A tryptophan on one of the target's helices is the most distinctive residue of this site, which also holds other aromatic side chains, an arginine and a run of aspartates. The target is a nucleotidyltransferase domain-containing protein from Methanomicrobiales, and the binder is a 65-residue minibinder. Every structure here was predicted, and every binding outcome was inferred from those predictions, with nothing measured.

Target sequence: MKEPDSLKSISVLTPSVLQVIIRRIVAATNPDKIILFGSYATGKPDKDSDLDLLVIMHSSEPRHRRAPIINRALAGLLIPKDILVYTPEEIEEWKDVPLAFITQVMKTGVVVYDKKQKVSEPGPV

Starting binder: MSRIERAQAKIRSLKGRIDAIRNNGSGLSPEEKEKLLRPLERKLMKAQRQLDEAVMDARAAARAQ

Modelled complex:
Amino acid sequence: MKEPDSLKSISVLTPSVLQVIIRRIVAATNPDKIILFGSYATGKPDKDSDLDLLVIMHSSEPRHRRAPIINRALAGLLIPKDILVYTPEEIEEWKDVPLAFITQVMKTGVVVYDKKQKVSEPGPV
Amino acid sequence: MSRIERAQAKIRSLKGRIDAIRNNGSGLSPEEKEKLLRPLERKLMKAQRQLDEAVMDARAAARAQ
């Protein structure tokens, strides 16, 4: 199978495309975790669904300036995507604030990458 | 209107629309309701994120004083 180093013109999410996406994000940012949420995580995406990813990584940037390095790493991908980048400190600091969104993502999302854990082979990365 | 107030208003509006479809969608099959609900639930999720970010920014601004 050809290893895709390019996401150009890809408009359909497959398991192999998802693995390339994860690998690109990991190479660009060395995150602690990547969590898939939204309709792709519940297994019911449609043509209009965004690929929703939470990337947990250390960053000294303001929140709104963190995604561009990831968007550049995913250049050419035509799948609509929504990339959120939170720091581990933000995850811990804001758990107990009434921030229902991030709590829901942490409880119901699918961990697709965890730096500190080996996932089952050939499991998700 | 502030960012927090705008996000709260959007959340209230979306919740009302979702509730109306869930409770009063007579004549709609479960599949038809799901098709109407899915984009609204996605918008609600994004509005909830916008509220979180507005609160985070307001708290950061208060700490800088």

The binder met the target through its second helix, laying M45, V55 and M56 against aromatic residues and forming salt bridges along the way. Each mutant was made from the best design so far, called the template, and compared with it. Changes always refer to the binder. Both chains have an R63, and both began with a D52.

## Mutant 1: position 55

The predicted consequence of V55→L was stronger binding. Valine had rested on the target's W94, while the longer leucine reached its L99. The binder's Q48 also gained contact with target A100, and its D52 a hydrogen bond to that residue's backbone. The extra reach probably helped seat the helix against this loop. L55 was carried forward.

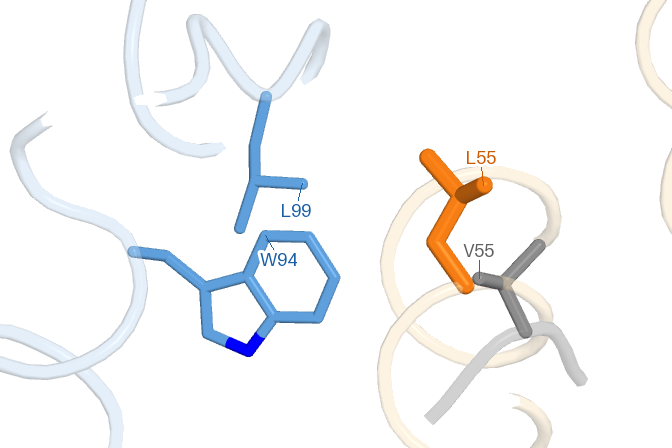
V55→L beside target W94 and L99, with the old side chain gray, the new one orange and target residues blue. In every panel, a dashed line is a polar contact in that particular model; the text goes by what most predictions agree on, which may be fewer bonds.

## Mutant 2: positions 48 and 52

The Q48→R, D52→H mutant was predicted to bind better than the template. R48 stayed against the target's F101 and hydrogen-bonded to its L99 backbone. Histidine gave up the aspartate's backbone hydrogen bonds but nestled among target Y86, W94, F101 and I102, surroundings that plausibly suit a ring better than a carboxylate. The binder's E53 gained a salt bridge to target R63, while L55 left target L99. Both changes were kept, their shares of the gain unknown.

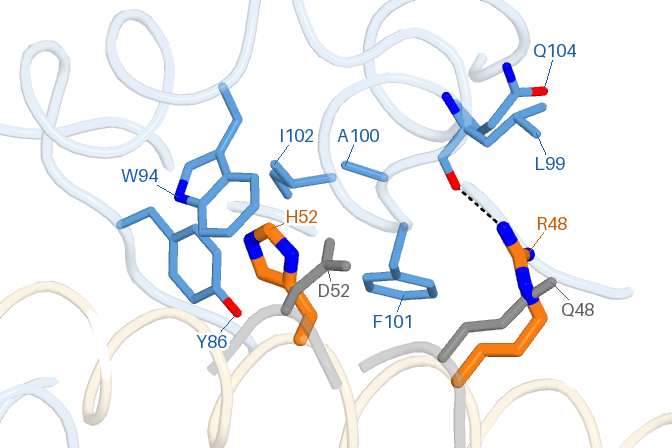
Q48→R and D52→H with target Y86, W94, L99, F101 and I102.

## Mutant 3: positions 38 and 52

R38→Q with H52→V seemed to diminish predicted affinity. Glutamine lost the salt bridge to the target's D46. Valine still touched target W94 and F101 but no longer Y86 or I102, so it probably filled the pocket less well. Either loss could have mattered.

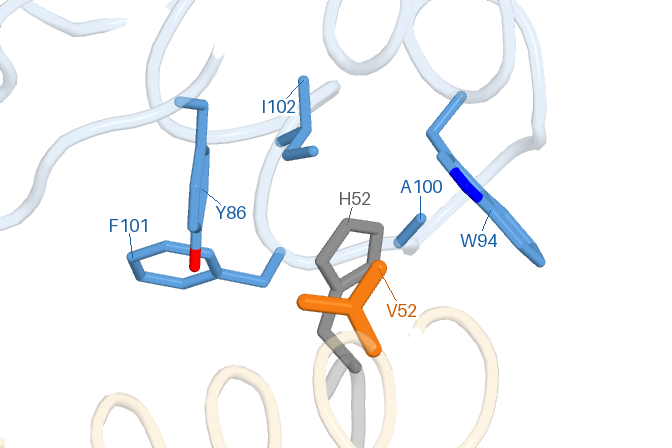
H52→V among target Y86, W94, F101 and I102.

## Mutant 4: positions 42, 53, 55 and 57

The binder was altered by R42→E, E53→K, L55→M and D57→Q, and its modelled grip loosened greatly. No reliable pose emerged, so only the old contacts offer clues. R42 had paired with the target's D46, and E53 and D57 with its R63. Reversing the charges at 42 and 53 likely replaced attraction with repulsion.

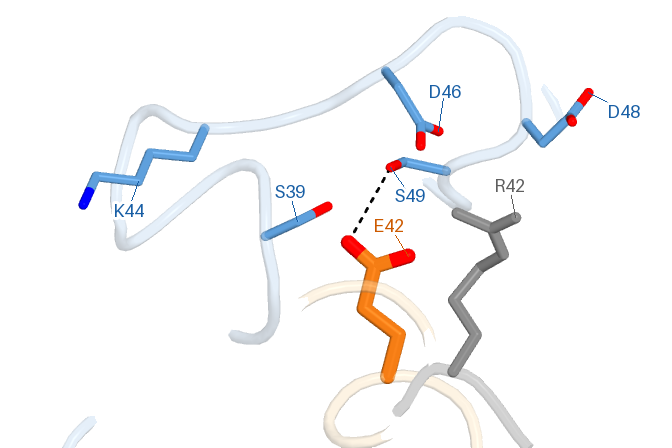
R42→E near target K44, D46 and D48.

## Mutant 5: position 42

The computed consequence of R42→H was essentially preserved binding. Arginine had bridged to the target's D46 and leaned on D48, whereas histidine only grazed D50. That bridge thus appeared dispensable, perhaps because the binder's R38 still paired with D46. The template kept R42.

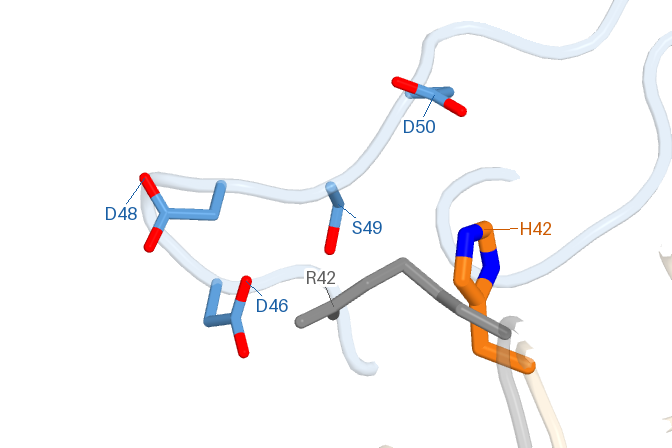
R42→H near target D46, D48 and D50.

## Mutant 6: positions 42, 49, 55 and 63

With R42→K, R49→D, L55→N and R63→H, the mutant was a far worse predicted binder than the template. It could not be placed with confidence. R49 had paired with the target's D82, which an aspartate would probably repel. The changes also removed a hydrophobic partner of target W94 and the arginine bridging to target E93.

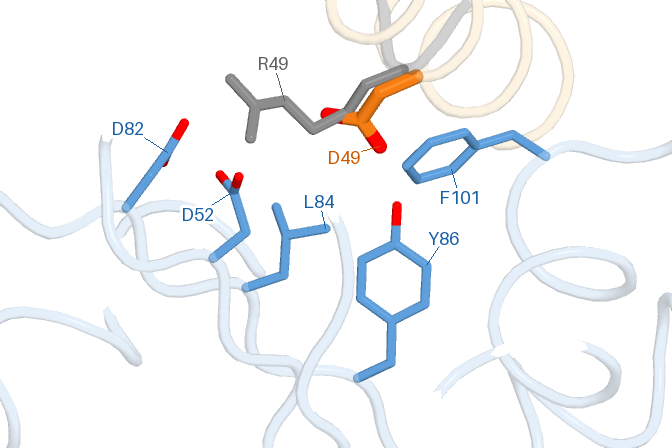
R49→D, laid onto the template's pose, near target D82, L84 and F101.

## Mutant 7: positions 42, 49, 52 and 56

R42→H, R49→N, H52→F and M56→D appeared to cut predicted affinity sharply, leaving no trustworthy pose. H42 had been tolerated alone, so suspicion fell on the others. M56 had lain against target R63, Y86, E90 and W94, and an aspartate there would trade nonpolar packing for a charge near E90.

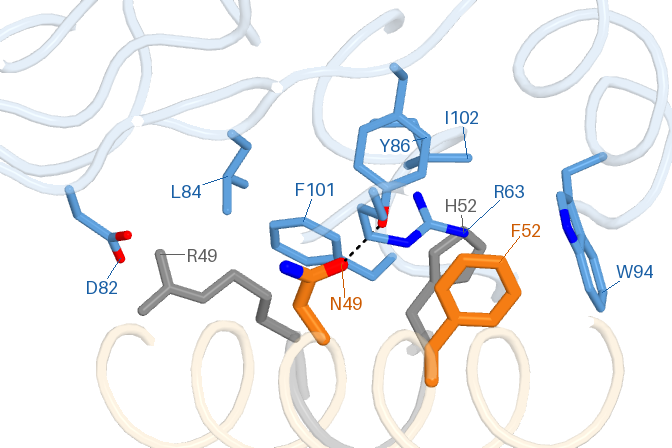
R49→N and H52→F with target D82, Y86, W94 and F101.

## Mutant 8: position 38

Altering the binder by R38→D loosened its predicted grip. Arginine had both touched and paired with the target's D46, while aspartate merely brushed K44. The binder's R42 also lost contact with target D48. A short acid probably suited this aspartate-rich loop poorly.

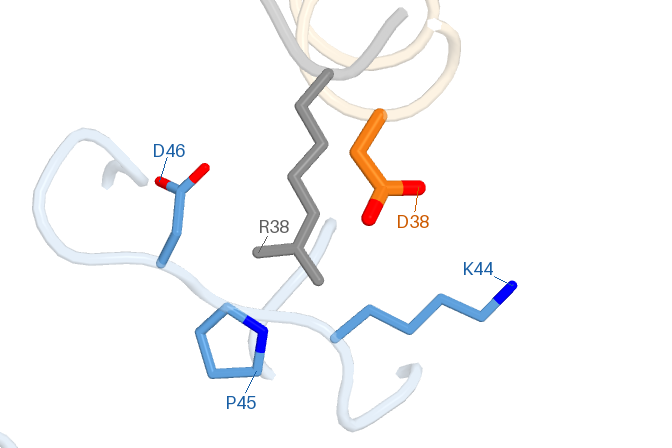
R38→D beside target K44, P45 and D46.

## Mutant 9: positions 45, 49, 52 and 57

The predicted consequence of M45→Y, R49→W, H52→Y and D57→A was much weaker binding. The model found no convincing pose. The old residues at 45, 49 and 52 already fitted against target F37, L84 and F101, so bulkier rings may have crowded the interface. Alanine also could not bridge to target R63.

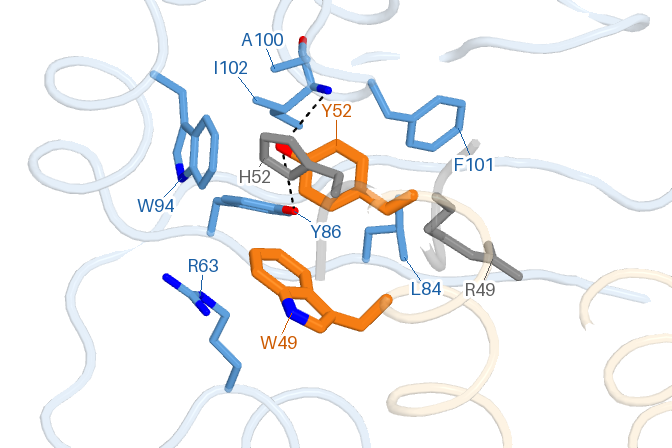
R49→W and H52→Y with target L84, Y86, W94 and F101.

## Mutant 10: positions 42, 56, 57 and 59

The R42→L, M56→G, D57→L, R59→K mutant was expected to bind far worse than the template, and its placement was uncertain. Glycine removed the side chain covering target Y86 and W94, and it tends to destabilize helices. The leucines could not maintain salt bridges to target D46 and R63.

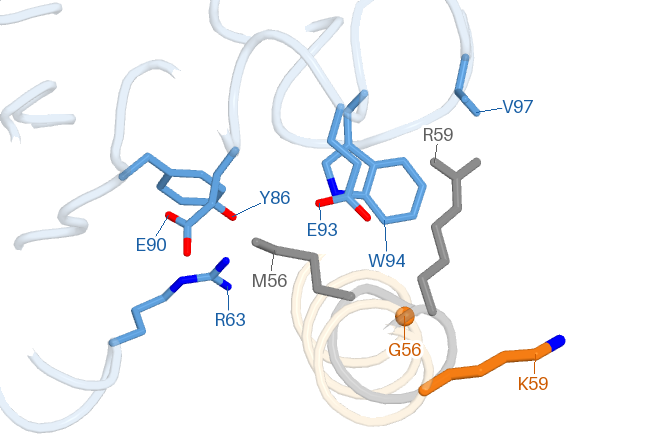
M56→G and R59→K with target Y86, E90, E93 and W94.

## Mutant 11: positions 49, 52, 55 and 59

R49→E, H52→N, L55→V and R59→Y seemed to reduce computed affinity greatly, with no dependable pose. H52, L55 and R59 had all touched the target's W94, so that patch was remade at once. Glutamate at 49 would also face target D82, a likely repulsion.

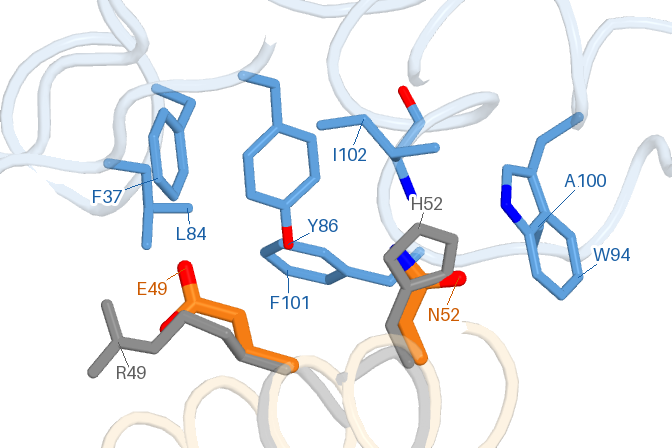
R49→E and H52→N, laid onto the template's pose, with target L84, Y86, W94 and F101.

## Mutant 12: positions 53 and 56

The binder was altered by E53→Q and M56→K, and its predicted hold became far looser. The complex could not be modelled confidently. Both old residues had touched the target's R63 and Y86. Removing an acid and adding a base beside that arginine probably made the charges unfavorable.

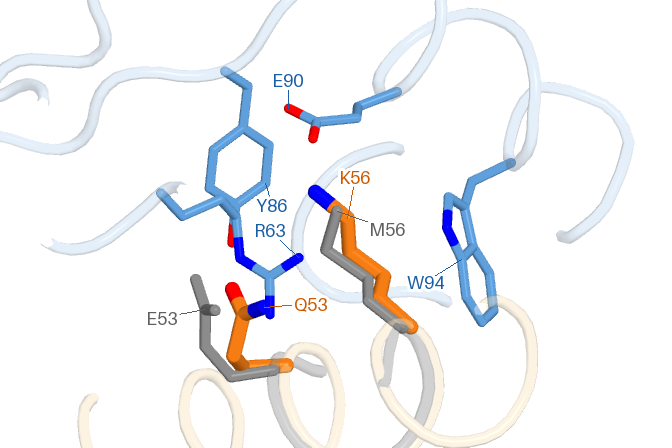
E53→Q and M56→K, laid onto the template's pose, with target R63, Y86, E90 and W94.

## Mutant 13: positions 53, 57, 59 and 63

The modelled consequence of E53→D, D57→P, R59→F and R63→Y was greatly weakened binding, without a credible pose. The binder lost the arginines that paired with target E93 and an acid that paired with target R63. Proline may also have distorted the helix.

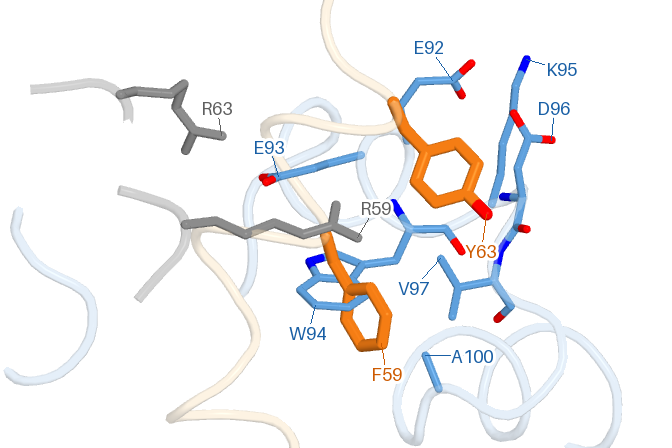
R59→F and R63→Y, laid onto the template's pose, near target E93 and W94.

## Mutant 14: positions 49 and 53

Carrying R49→A and E53→D, this mutant was a much poorer predicted binder than the template. No pose was reliable. Alanine is probably too short to cover target L84 and F101, and it cannot bond to D82 through its side chain. Aspartate kept the charge facing target R63, with less reach.

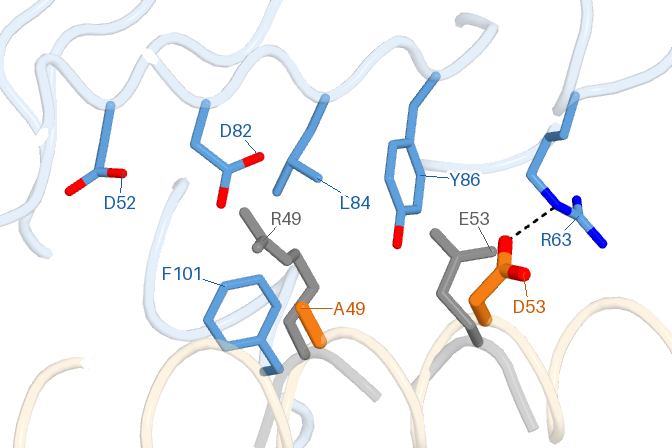
R49→A and E53→D with target R63, D82, L84 and F101.

## Mutant 15: positions 42 and 53

R42→Y with E53→D appeared to lower predicted affinity. Tyrosine left the target's D46 and hydrogen-bonded to its D52 and D50 backbone. The binder's R38 let go of D46 too, which may have outweighed those new bonds. D53 retained the salt bridge to target R63 and the hydrogen bond to Y86, hinting that R49→A was the costlier change in mutant 14.

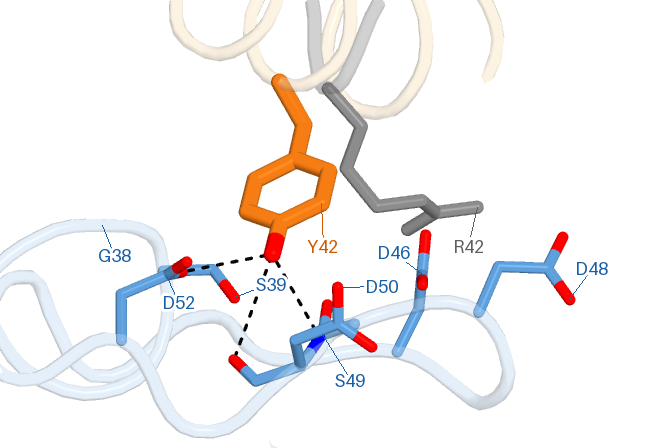
R42→Y with target S39, D46, D50 and D52.

## Mutant 16: positions 45, 46, 55 and 57

After M45→R, K46→Y, L55→M and D57→Q, the binder's computed grip was much looser, and its position unresolved. K46 had bridged to target D50 and D82, a role tyrosine cannot fill. Arginine brought charge to where M45 had met target F37, and glutamine gave up the pairing with target R63.

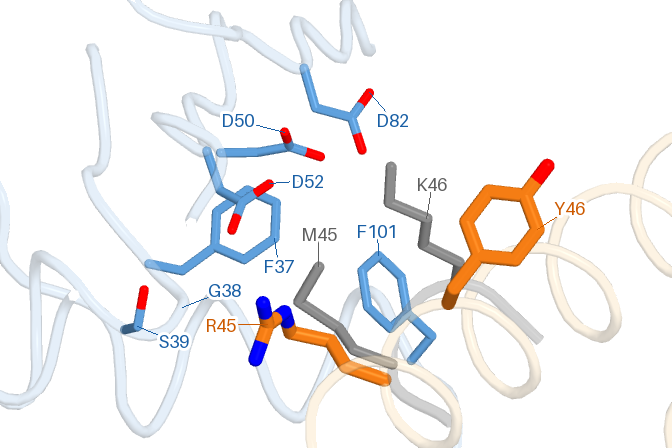
M45→R and K46→Y with target F37, D50 and D82.

## Mutant 17: positions 49, 57, 59 and 63

The expected consequence of R49→Q, D57→Y, R59→L and R63→F was far weaker binding. No confident placement was found. Each old residue had formed a salt bridge, to target D82, R63 or E93, and every replacement was uncharged. Their combined loss was a plausible cause.

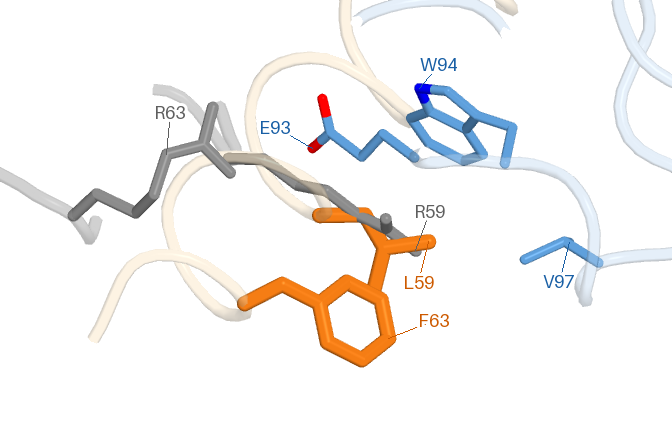
R59→L and R63→F, laid onto the template's pose, near target E93, W94 and V97.

## Mutant 18: positions 8, 19, 24 and 49

The Q8→E, D19→A, N24→G, R49→Q mutant was predicted to bind better than the template. Glutamine still covered target L84 and F101, and it replaced the salt bridge to D82 with a hydrogen bond, so position 49 apparently needed no charge. The other changes lay in the first helix, without steady target contact, and the binder's R38 lost its bridge to target D46. These contacts did not explain the gain. All four changes were carried forward.

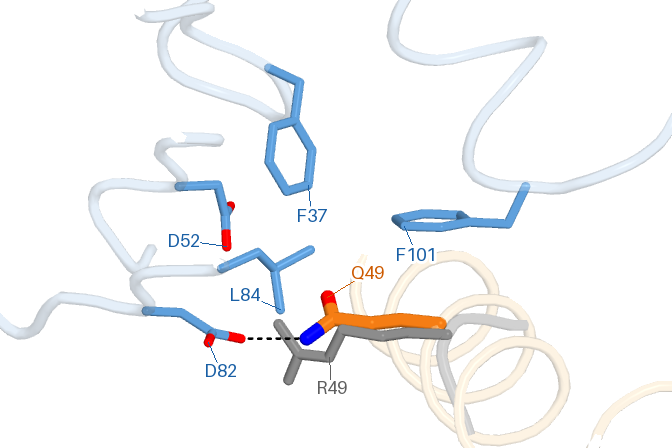
R49→Q with target D82, L84 and F101.

## Mutant 19: positions 46, 48, 49 and 53

K46→L, R48→E, Q49→P and E53→L seemed to diminish modelled affinity severely, and no pose could be trusted. The leucines removed K46's bridges to target D50, D52 and D82, and E53's bonds to target R63 and Y86. Glutamate could not donate R48's hydrogen bond to the target's L99 backbone, and proline likely disturbed the helix.

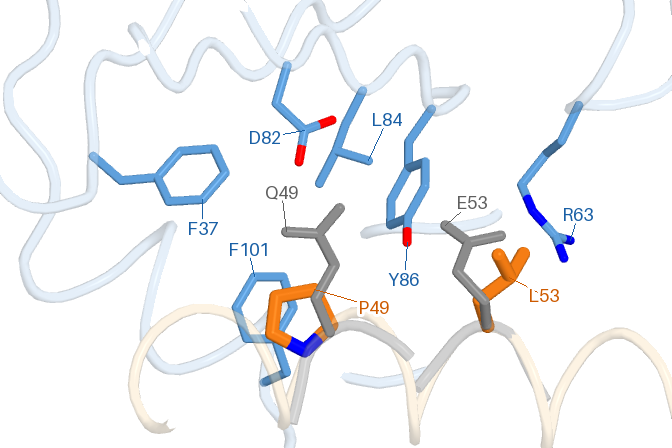
Q49→P and E53→L, laid onto the template's pose, with target R63, D82, Y86 and F101.

## What the target wants

The best design was mutant 18, carrying Q8→E, D19→A, N24→G, Q48→R, R49→Q, D52→H and V55→L. It was predicted to bind far better than the starting binder, with a confidently modelled interface.

Final binder: MSRIERAEAKIRSLKGRIAAIRNGGSGLSPEEKEKLLRPLERKLMKARQQLHEALMDARAAARAQ

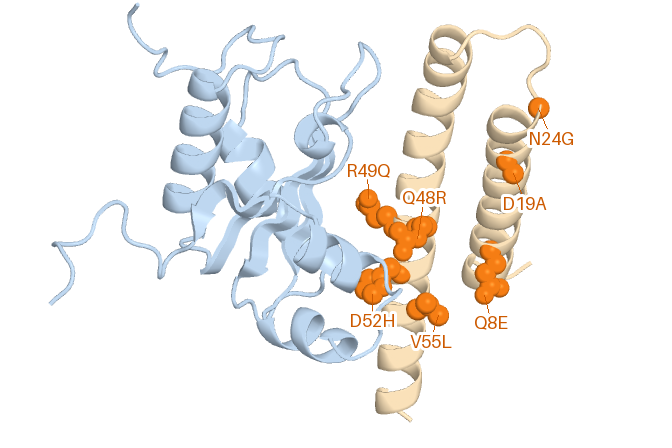
The final complex, with the target pale blue, the binder pale orange and side chains that differ from the start as orange spheres.

The predictions favor a helix with a well-packed middle: histidine at 52 among target Y86, W94, F101 and I102, leucine at 55 and methionine at 56 on W94, and methionine at 45 on F37. Positions 48 and 49 suit long side chains that lie on target F101 and donate hydrogen bonds, with arginine at 48 and glutamine or arginine at 49.

Around this core, they favor complementary charges. That means arginine at 38 and lysine at 46 toward the target's aspartates, acids at 53 and 57 toward its R63, and arginines at 59 and 63 toward its E93. Position 42 accepted either arginine or histidine.

They disfavor an acid at 38 and, less certainly, acids at 42 or 49, charge at 56, several bulky rings in the core, proline or glycine within the binding helix, and removing several salt bridges together. Those latter cautions come from combined changes, so none can be pinned on a single residue.